# A minibinder against the chi subunit of DNA polymerase III

The starting design is an 87-residue minibinder with three helices, modeled against the chi subunit of DNA polymerase III from Gammaproteobacteria.

Target sequence: MTQVDFYVLPETTSEARWLFACRLIEKVQRMGMDILVAVDNPEQAREFDELLWTFKPESFIPHQLLDIQQPAPVQITYNQESGNHQGLLLNLSSGIPPYFDRFARLSEIVIQEEKALKTSRERFSFYKGRGYPIETRKL

Starting design: GKYNPEGLQRAMDNPLEDDEDAEEHFESDEQRELVEEFREKFSAIMEEYEGIEGDEELEREFKAKVVALKKEFNALWLEIYAKLQAQ

Predicted structure:
């Protein structure tokens, strides 16, 4: 059953959320778990892809946009496709990816912004109401 | 093994913690050697651009060189990865 992790940041901005996501990806990928990053649209996918190249000059994270014909340990998706990933789903989208239960782990990242807090509580209630194990990590 | 479960748990529990002793997982010696090679190339770029803080043009040039290096690494690394997944 998918293990859900909520990372509660002290910061208020989407930029802080994305930078934390990059740090999490680096650490998890180095341990060998495959990662799918879900975003909302192709522009966000390109922007997050660029952030992975640039957030830490010394970081060498193998990644690309989702391509079902070309395997990679980290891939970014902006549609309803998850490819062959089963490791970590990192949810940077505005909703709950319908394929989330195929994954061993699901990560949600919470910032201290009123609208983001509201949607995070809705997602938390959804996972809890369906009996998924949830860990909350206040940073 | 596909991943290090104890290292994964520490990574998931403490994503912001600086863990210099964390053991990196490689599926092959070829991938490990590629990482070592490109870390050396990165160090050379770092030395070339040492002391550039505050120079926007040189900072931009440095970032472009690093991104180009990372994309070269990425193409080679993913080629090895695809072969391993096809076995």
């Amino acid at each position: 059953m998918t293990q859900v992790d909520f990372y509660v940041l002290p910061e208020t901005t989407s930029e802080a959320r994305w930078l934390f996501a990059c740090r999490l990806i680096e650490k998890v990928q180095r341990m060998g778990m495959d990662i799918l990053v879900a975003v909302d649209n192709p522009e966000q996918a390109r922007e997050f892809d660029e952030l992975l190249w640039t957030f830490k000059p010394e970081s060498f994270i193998p990644h690309q946009l989702l391509d079902i014909q070309q395997p990679a340990p980290v891939q970014i998706t902006y549609n309803q496709e998850s490819g062959n990933h089963q490791g970590l789903l990192l949810n940077l989208s505005s909703g709950i990816p319908p394929y989330f239960d195929r994954f061993a782990r699901l990560s949600e990242i919470v910032i201290q912004e009123e609208k983001a807090l509201k949607t995070s509580r809705e997602r938390f209630s959804f996972y809890k109401g369906r009996g998924y194990p949830i860990e909350t990590r206040k940073l | 093994g596909k991943y290090n479960p104890e290292g994964l748990q520490r990574a998931m529990d403490n994503p912001l913690e600086d863990d210099e002793d964390a053991e990196e997982h490689f599926e092959s010696d070829e991938q490990r050697e590629l990482v070592e090679e490109f870390r050396e190339k990165f160090s050379a770029i770092m030395e070339e651009y040492e002391g550039i803080e505050g120079d926007e043009e040189l900072e931009r040039e440095f970032k472009a060189k690093v991104v180009a290096l990372k994309k070269e690494f990425n193409a080679l690394w993913l080629e090895i990865y695809a072969k391993l997944q096809a076995q």

The binder holds on in two regions. Helix 1 and its flanking loops lie along the target helix bearing F20, K27 and M31, and reach the neighboring strands. Helix 3 runs from the target's W53 and P57–P62 loop to its P71–P73 loop, with helix 2 joining in around target F60. The structures are computed, so every effect on binding described here is a prediction rather than a measurement.

## Helix 3 and the target's proline-bearing loops

The L78->N change seems to hurt predicted binding. The leucine, on helix 3, rests against target Q64 and A72, whereas asparagine keeps only A72, and binder Q85 comes away from target P71. A polar amide probably seats this end of the helix less well against a largely nonpolar loop.

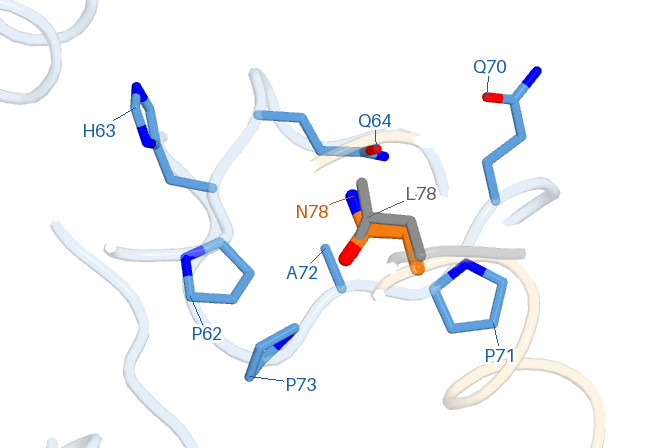
Close-up of L78->N, with the old side chain in gray, the new one in orange and target residues, including Q64, P71 and A72, in blue. Only one of the repeated predictions is pictured each time, with dashes for its possible hydrogen bonds; the text goes by what most predictions agree on, which may be fewer bonds.

F62->H is binding-neutral in the prediction. Earlier in helix 3, the phenylalanine leans on target P57, while the more polar histidine finds no lasting partner. The binder repositions, bringing its K63 onto target T54 and its W77 onto target F60, while its Y3 and N4 release target M31–M33. These changes may offset one another, and the starting design is kept.

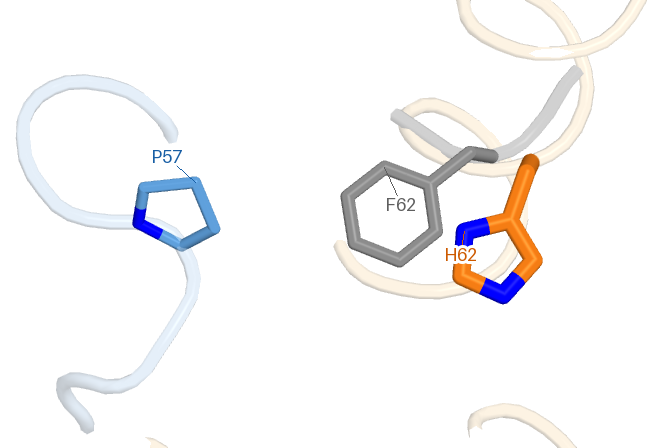
The F62->H substitution beside target P57.

## Helix 1 and the loop that follows

In the presence of L16->M, modeled binding to the target appears unaffected. Methionine covers target F20 and R23 as the loop's leucine does, although a backbone hydrogen bond to R23 goes. One flexible hydrophobic side chain seems able to stand in for the other.

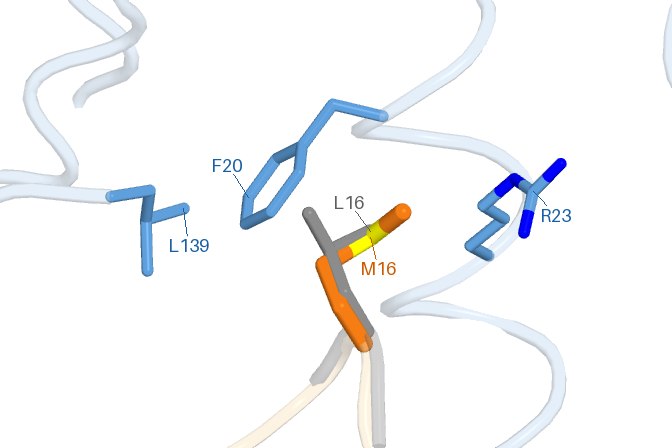
L16->M with target F20, R23 and L139.

The G7->A change seems to do nothing for predicted binding. Glycine and alanine alike only graze target M31 from helix 1. Binder Q9 gains a hydrogen bond to target R105 and binder M12 meets target V28, perhaps balancing the loss of the backbone hydrogen bond between binder N4 and target M31.

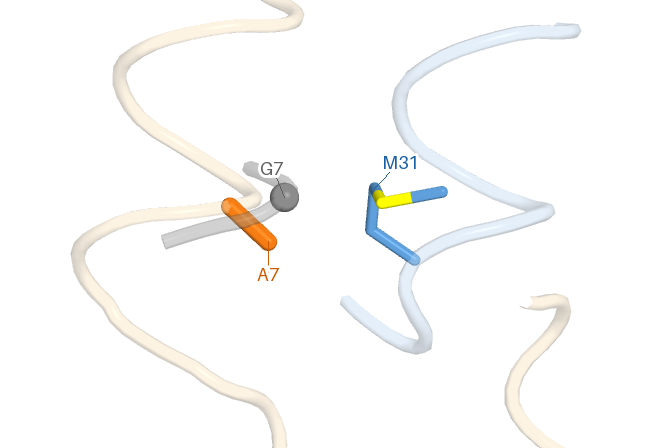
G7->A next to target M31.

## The end of helix 3

Y81->G is a predicted loss for binding. The tyrosine ring lies across target P71, A72 and P73, a natural pairing because aromatic faces stack well on prolines. Glycine hardly reaches P71, and binder A82 loses that proline too. The missing ring is a likely cause, and glycine may also loosen the helix.

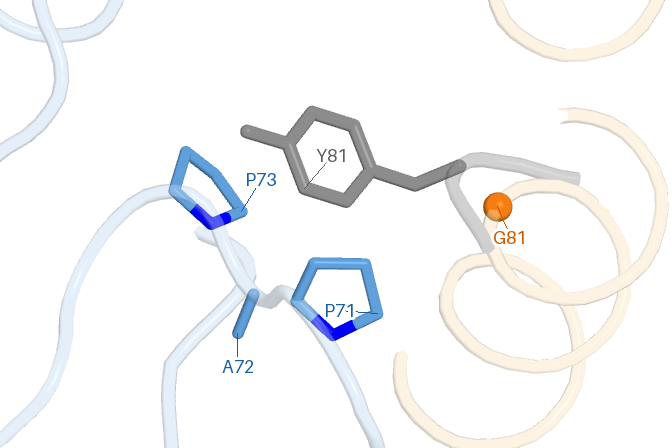
Y81->G opposite target P71, A72 and P73.

## Along the target's F20–K27 stretch

With N14->Q present, computed binding appears unchanged. The loop asparagine makes a backbone hydrogen bond to target K27, which glutamine merely brushes. Binder P15 also leaves target L24, and binder L16 no longer rests on target R23. The contacts do not explain why these losses are tolerated.

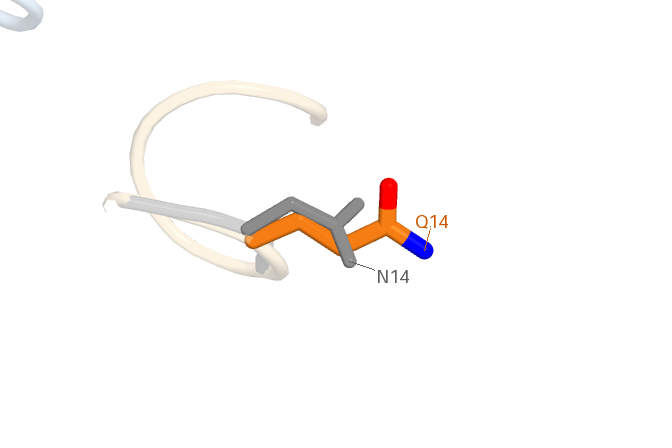
N14->Q, with no target residue near enough to be drawn.

The A11->W change seems to hurt binding in the model. Alanine on helix 1 touches target K27, and tryptophan extends to L24 and V28 as well. However, the backbone hydrogen bonds from binder N4 to target M31 and from binder N14 to target K27 disappear, as does binder P15's contact with target L24. My reading is that the bulky indole props the neighboring loops away from the target.

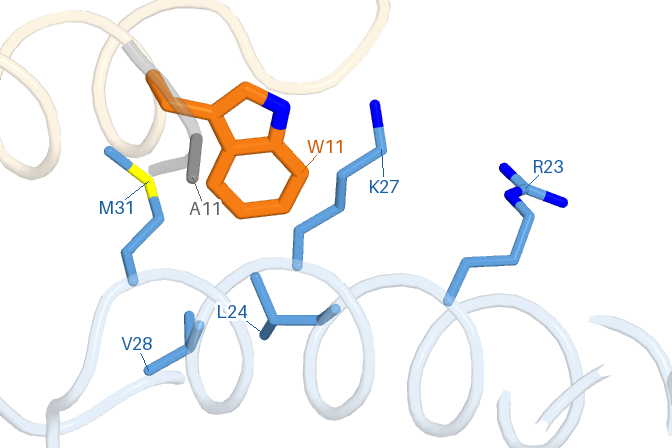
A11->W among target R23, L24, K27, V28 and M31.

L16->E is predicted to be binding-neutral. Glutamate stays against target F20 and trades leucine's nonpolar contact and backbone hydrogen bond with target R23 for a salt bridge, while binder P15 moves from target L24 to L139. An exposed ion pair often gains little over being in water, which could explain an even trade. The starting design remains the best design so far.

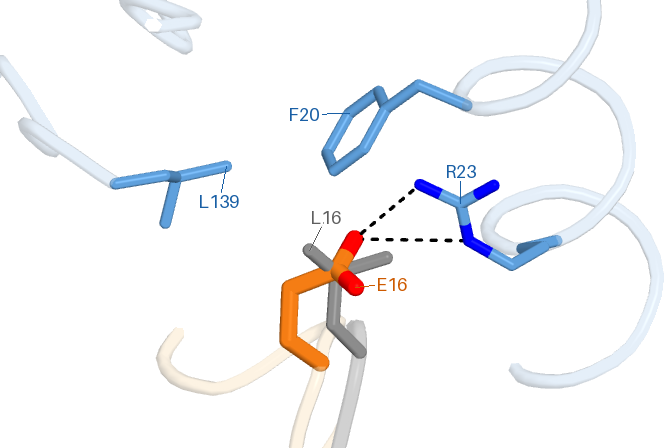
L16->E alongside target F20, R23 and L139.

## The binding face of helix 3

In the presence of K70->Y, predicted binding appears diminished. The lysine hydrogen-bonds to the backbone of target W53, K56, P57 and S59, and its aliphatic stem lies against W53, P57 and F60. Tyrosine keeps contact with W53 and F60 but makes none of those bonds. Among other rearrangements, binder V35 and W77 reach target F60 as binder F42 leaves it, and binder V66 loses target P57. The site looks like a nest of carbonyls suited to an ammonium group, which a phenol cannot imitate.

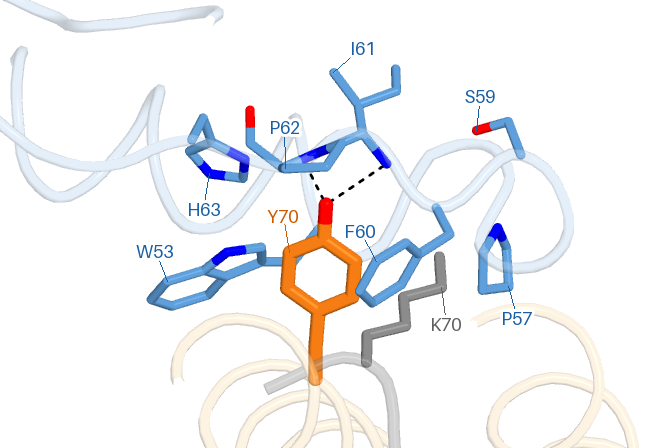
K70->Y with target W53, P57, S59 and F60.

The Y81->F change seems to hurt modeled binding. Phenylalanine covers target P71, A72 and P73 just as tyrosine does, yet binder A82 loses P71, as in the glycine mutant. A ring alone is apparently not enough, though the contacts reveal no specific job for the hydroxyl.

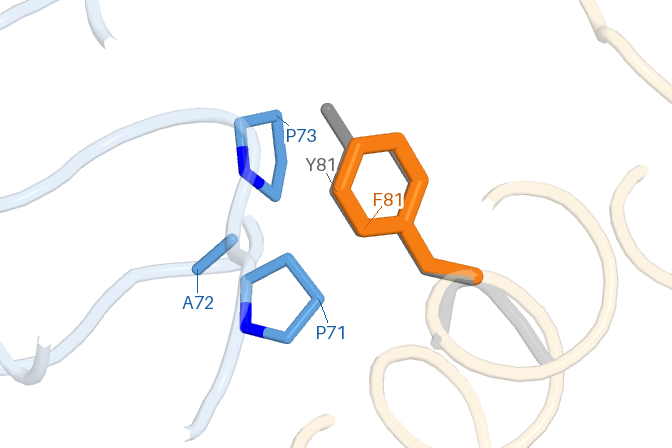
Y81->F against target P71, A72 and P73.

L78->Y is a large predicted loss for binding. Tyrosine retains leucine's contacts with target Q64 and A72, spreads onto P62, H63 and P73, and hydrogen-bonds to the backbone of P62 and H63. Elsewhere, binder P15, V66 and A82 lose target L24, P57 and P71, respectively. Accommodating the ring probably disturbs the seating of the whole binder, so a richer local interface can be misleading.

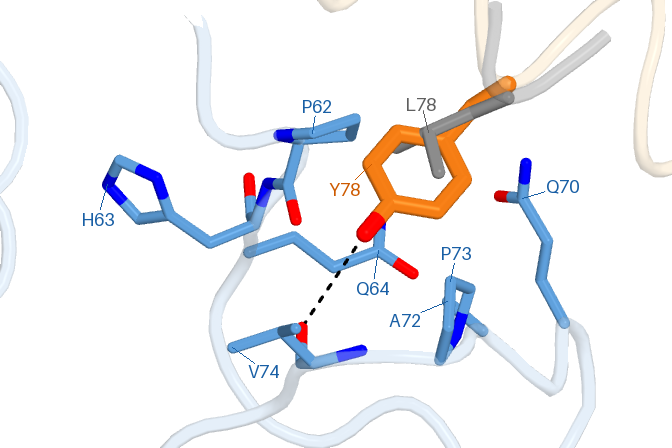
L78->Y surrounded by target P62, H63, Q64, A72 and P73.

## Helix 1 near target M31 and M33

With L8->V in place, predicted binding appears enhanced. Leucine contacts target V28 and M33, while the shorter, branched valine sits on M31 and M33. Binder Q9 gains a hydrogen bond to target R105, and binder P15 and L16 reach target L139, with P15 leaving target L24. The smaller side chain may let helix 1 and its loop settle toward the target's strands. This mutant becomes the best design so far, and V8 is carried forward.

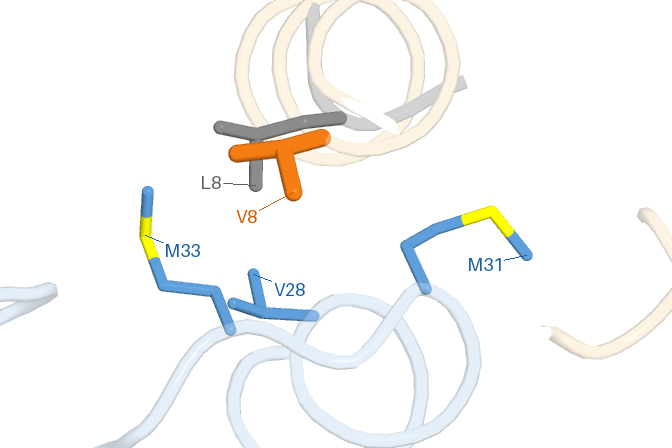
L8->V with target V28, M31 and M33.

## Helix 3 from target A72 to W53

Made on the V8 design, the L78->N change again seems to hurt predicted binding. Here leucine and asparagine both contact just target A72, so losing target Q64 cannot be the general explanation. What recurs is binder Q85 parting from target P71. Taken with the tyrosine mutant, this suggests that a medium-sized hydrophobic residue keeps the end of the helix in place.

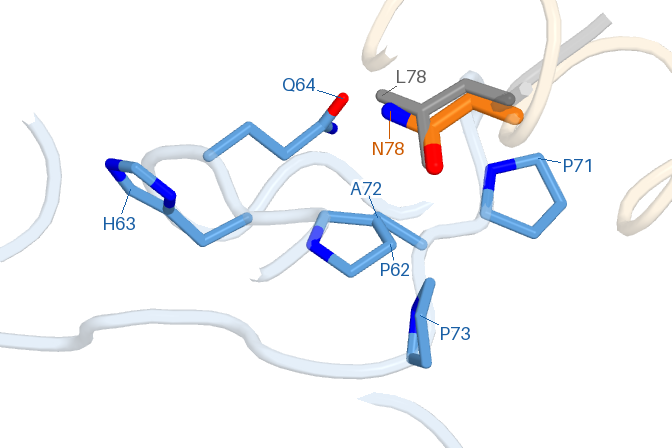
L78->N in the V8 design, near target Q64, P71 and A72.

W77->F is a predicted gain for binding. Tryptophan spans target P62 and P73, whereas phenylalanine lies against F60 and P62. Binder V35 also meets target F60, while binder F42, L69 and K70 withdraw from it. In addition, binder V67 picks up target W53, and binder K70 adds a hydrogen bond to target S59. The smaller ring plausibly lets the helices fit better around this loop. The best design so far now carries L8->V + W77->F.

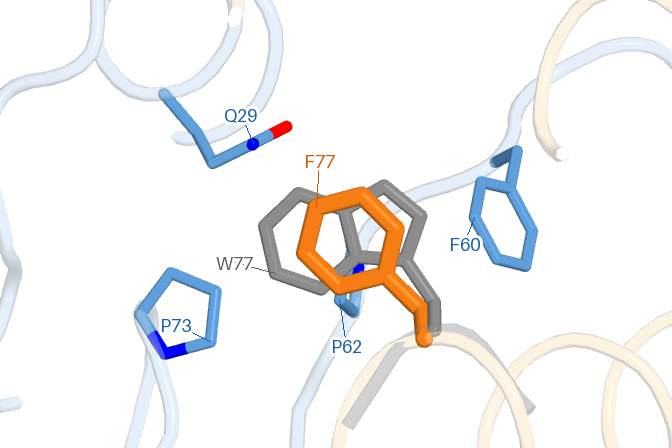
W77->F amid target Q29, F60, P62 and P73.

In the presence of F77->Y, modeled binding appears unaffected. Both rings rest on target F60 and P62, and the hydroxyl adds no contact. A single aromatic ring seems to be what suits the site, and F77 stays.

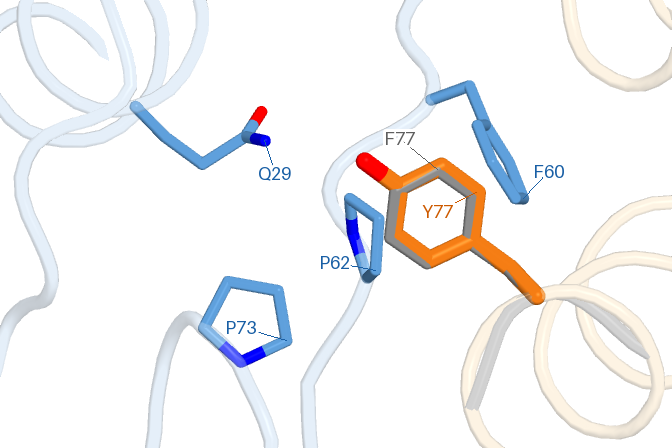
F77->Y with target Q29, F60, P62 and P73.

The K71->R change seems to do nothing to computed binding. Arginine keeps lysine's contact with target W53 and adds a salt bridge to target E50. As at binder position 16, the new ion pair may only repay the cost of shedding water, and the substitution is not kept.

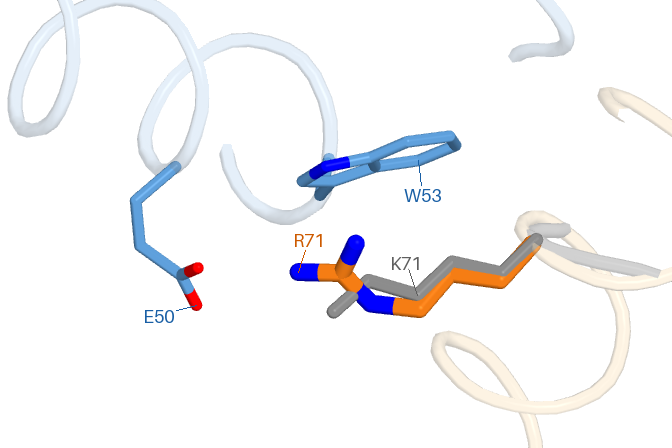
K71->R beside target E50 and W53.

## The start of helix 1

G7->Y is a loss for predicted binding. Glycine skims target M31, but the tyrosine finds no stable contact, and the binder adopts a different placement. Its Y3 and N4 release target M31–M33, its Q9 moves to target F60 and P62, and its M12 also reaches F60. Since alanine is tolerated, the original arrangement probably has room for a methyl group but not a ring.

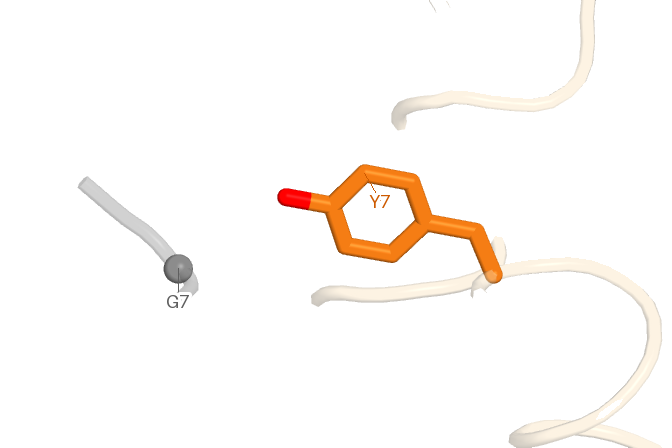
G7->Y, with the old binder overlaid on the new pose and no target residue close enough to be drawn.

## What the target wants from a binder

The best design overall is L8->V + W77->F, and its predicted binding is far better than that of the starting design, with a confidently modeled interface.

Final design: GKYNPEGVQRAMDNPLEDDEDAEEHFESDEQRELVEEFREKFSAIMEEYEGIEGDEELEREFKAKVVALKKEFNALFLEIYAKLQAQ

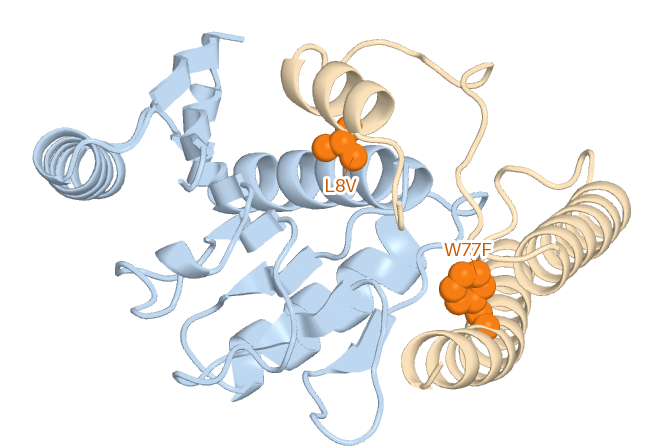
The whole final complex, with the target in pale blue, the binder in pale orange and the substituted side chains V8 and F77 as orange spheres.

On the binder's helix 3, the predictions favor lysine at 70 to bond with the target backbone between W53 and S59, and phenylalanine or tyrosine at 77 against target F60 and P62. They also favor leucine at 78 beside target A72, and specifically tyrosine at 81 over the target's P71–P73 loop. On helix 1 they favor compact residues: glycine or alanine at 7, valine at 8 against target M31 and M33, and alanine at 11 beside target K27. Binder positions 14, 16, 62 and 71 accept the alternatives tried, with no predicted benefit even from new salt bridges.

The models argue against large rings at binder positions 7, 11 and 78, a small polar residue at 78, and giving up K70's hydrogen bonds or the tyrosine at 81. Extra contacts at one residue can come at the expense of others, and the predictions favor side chains sized to let both binding regions sit on the target together.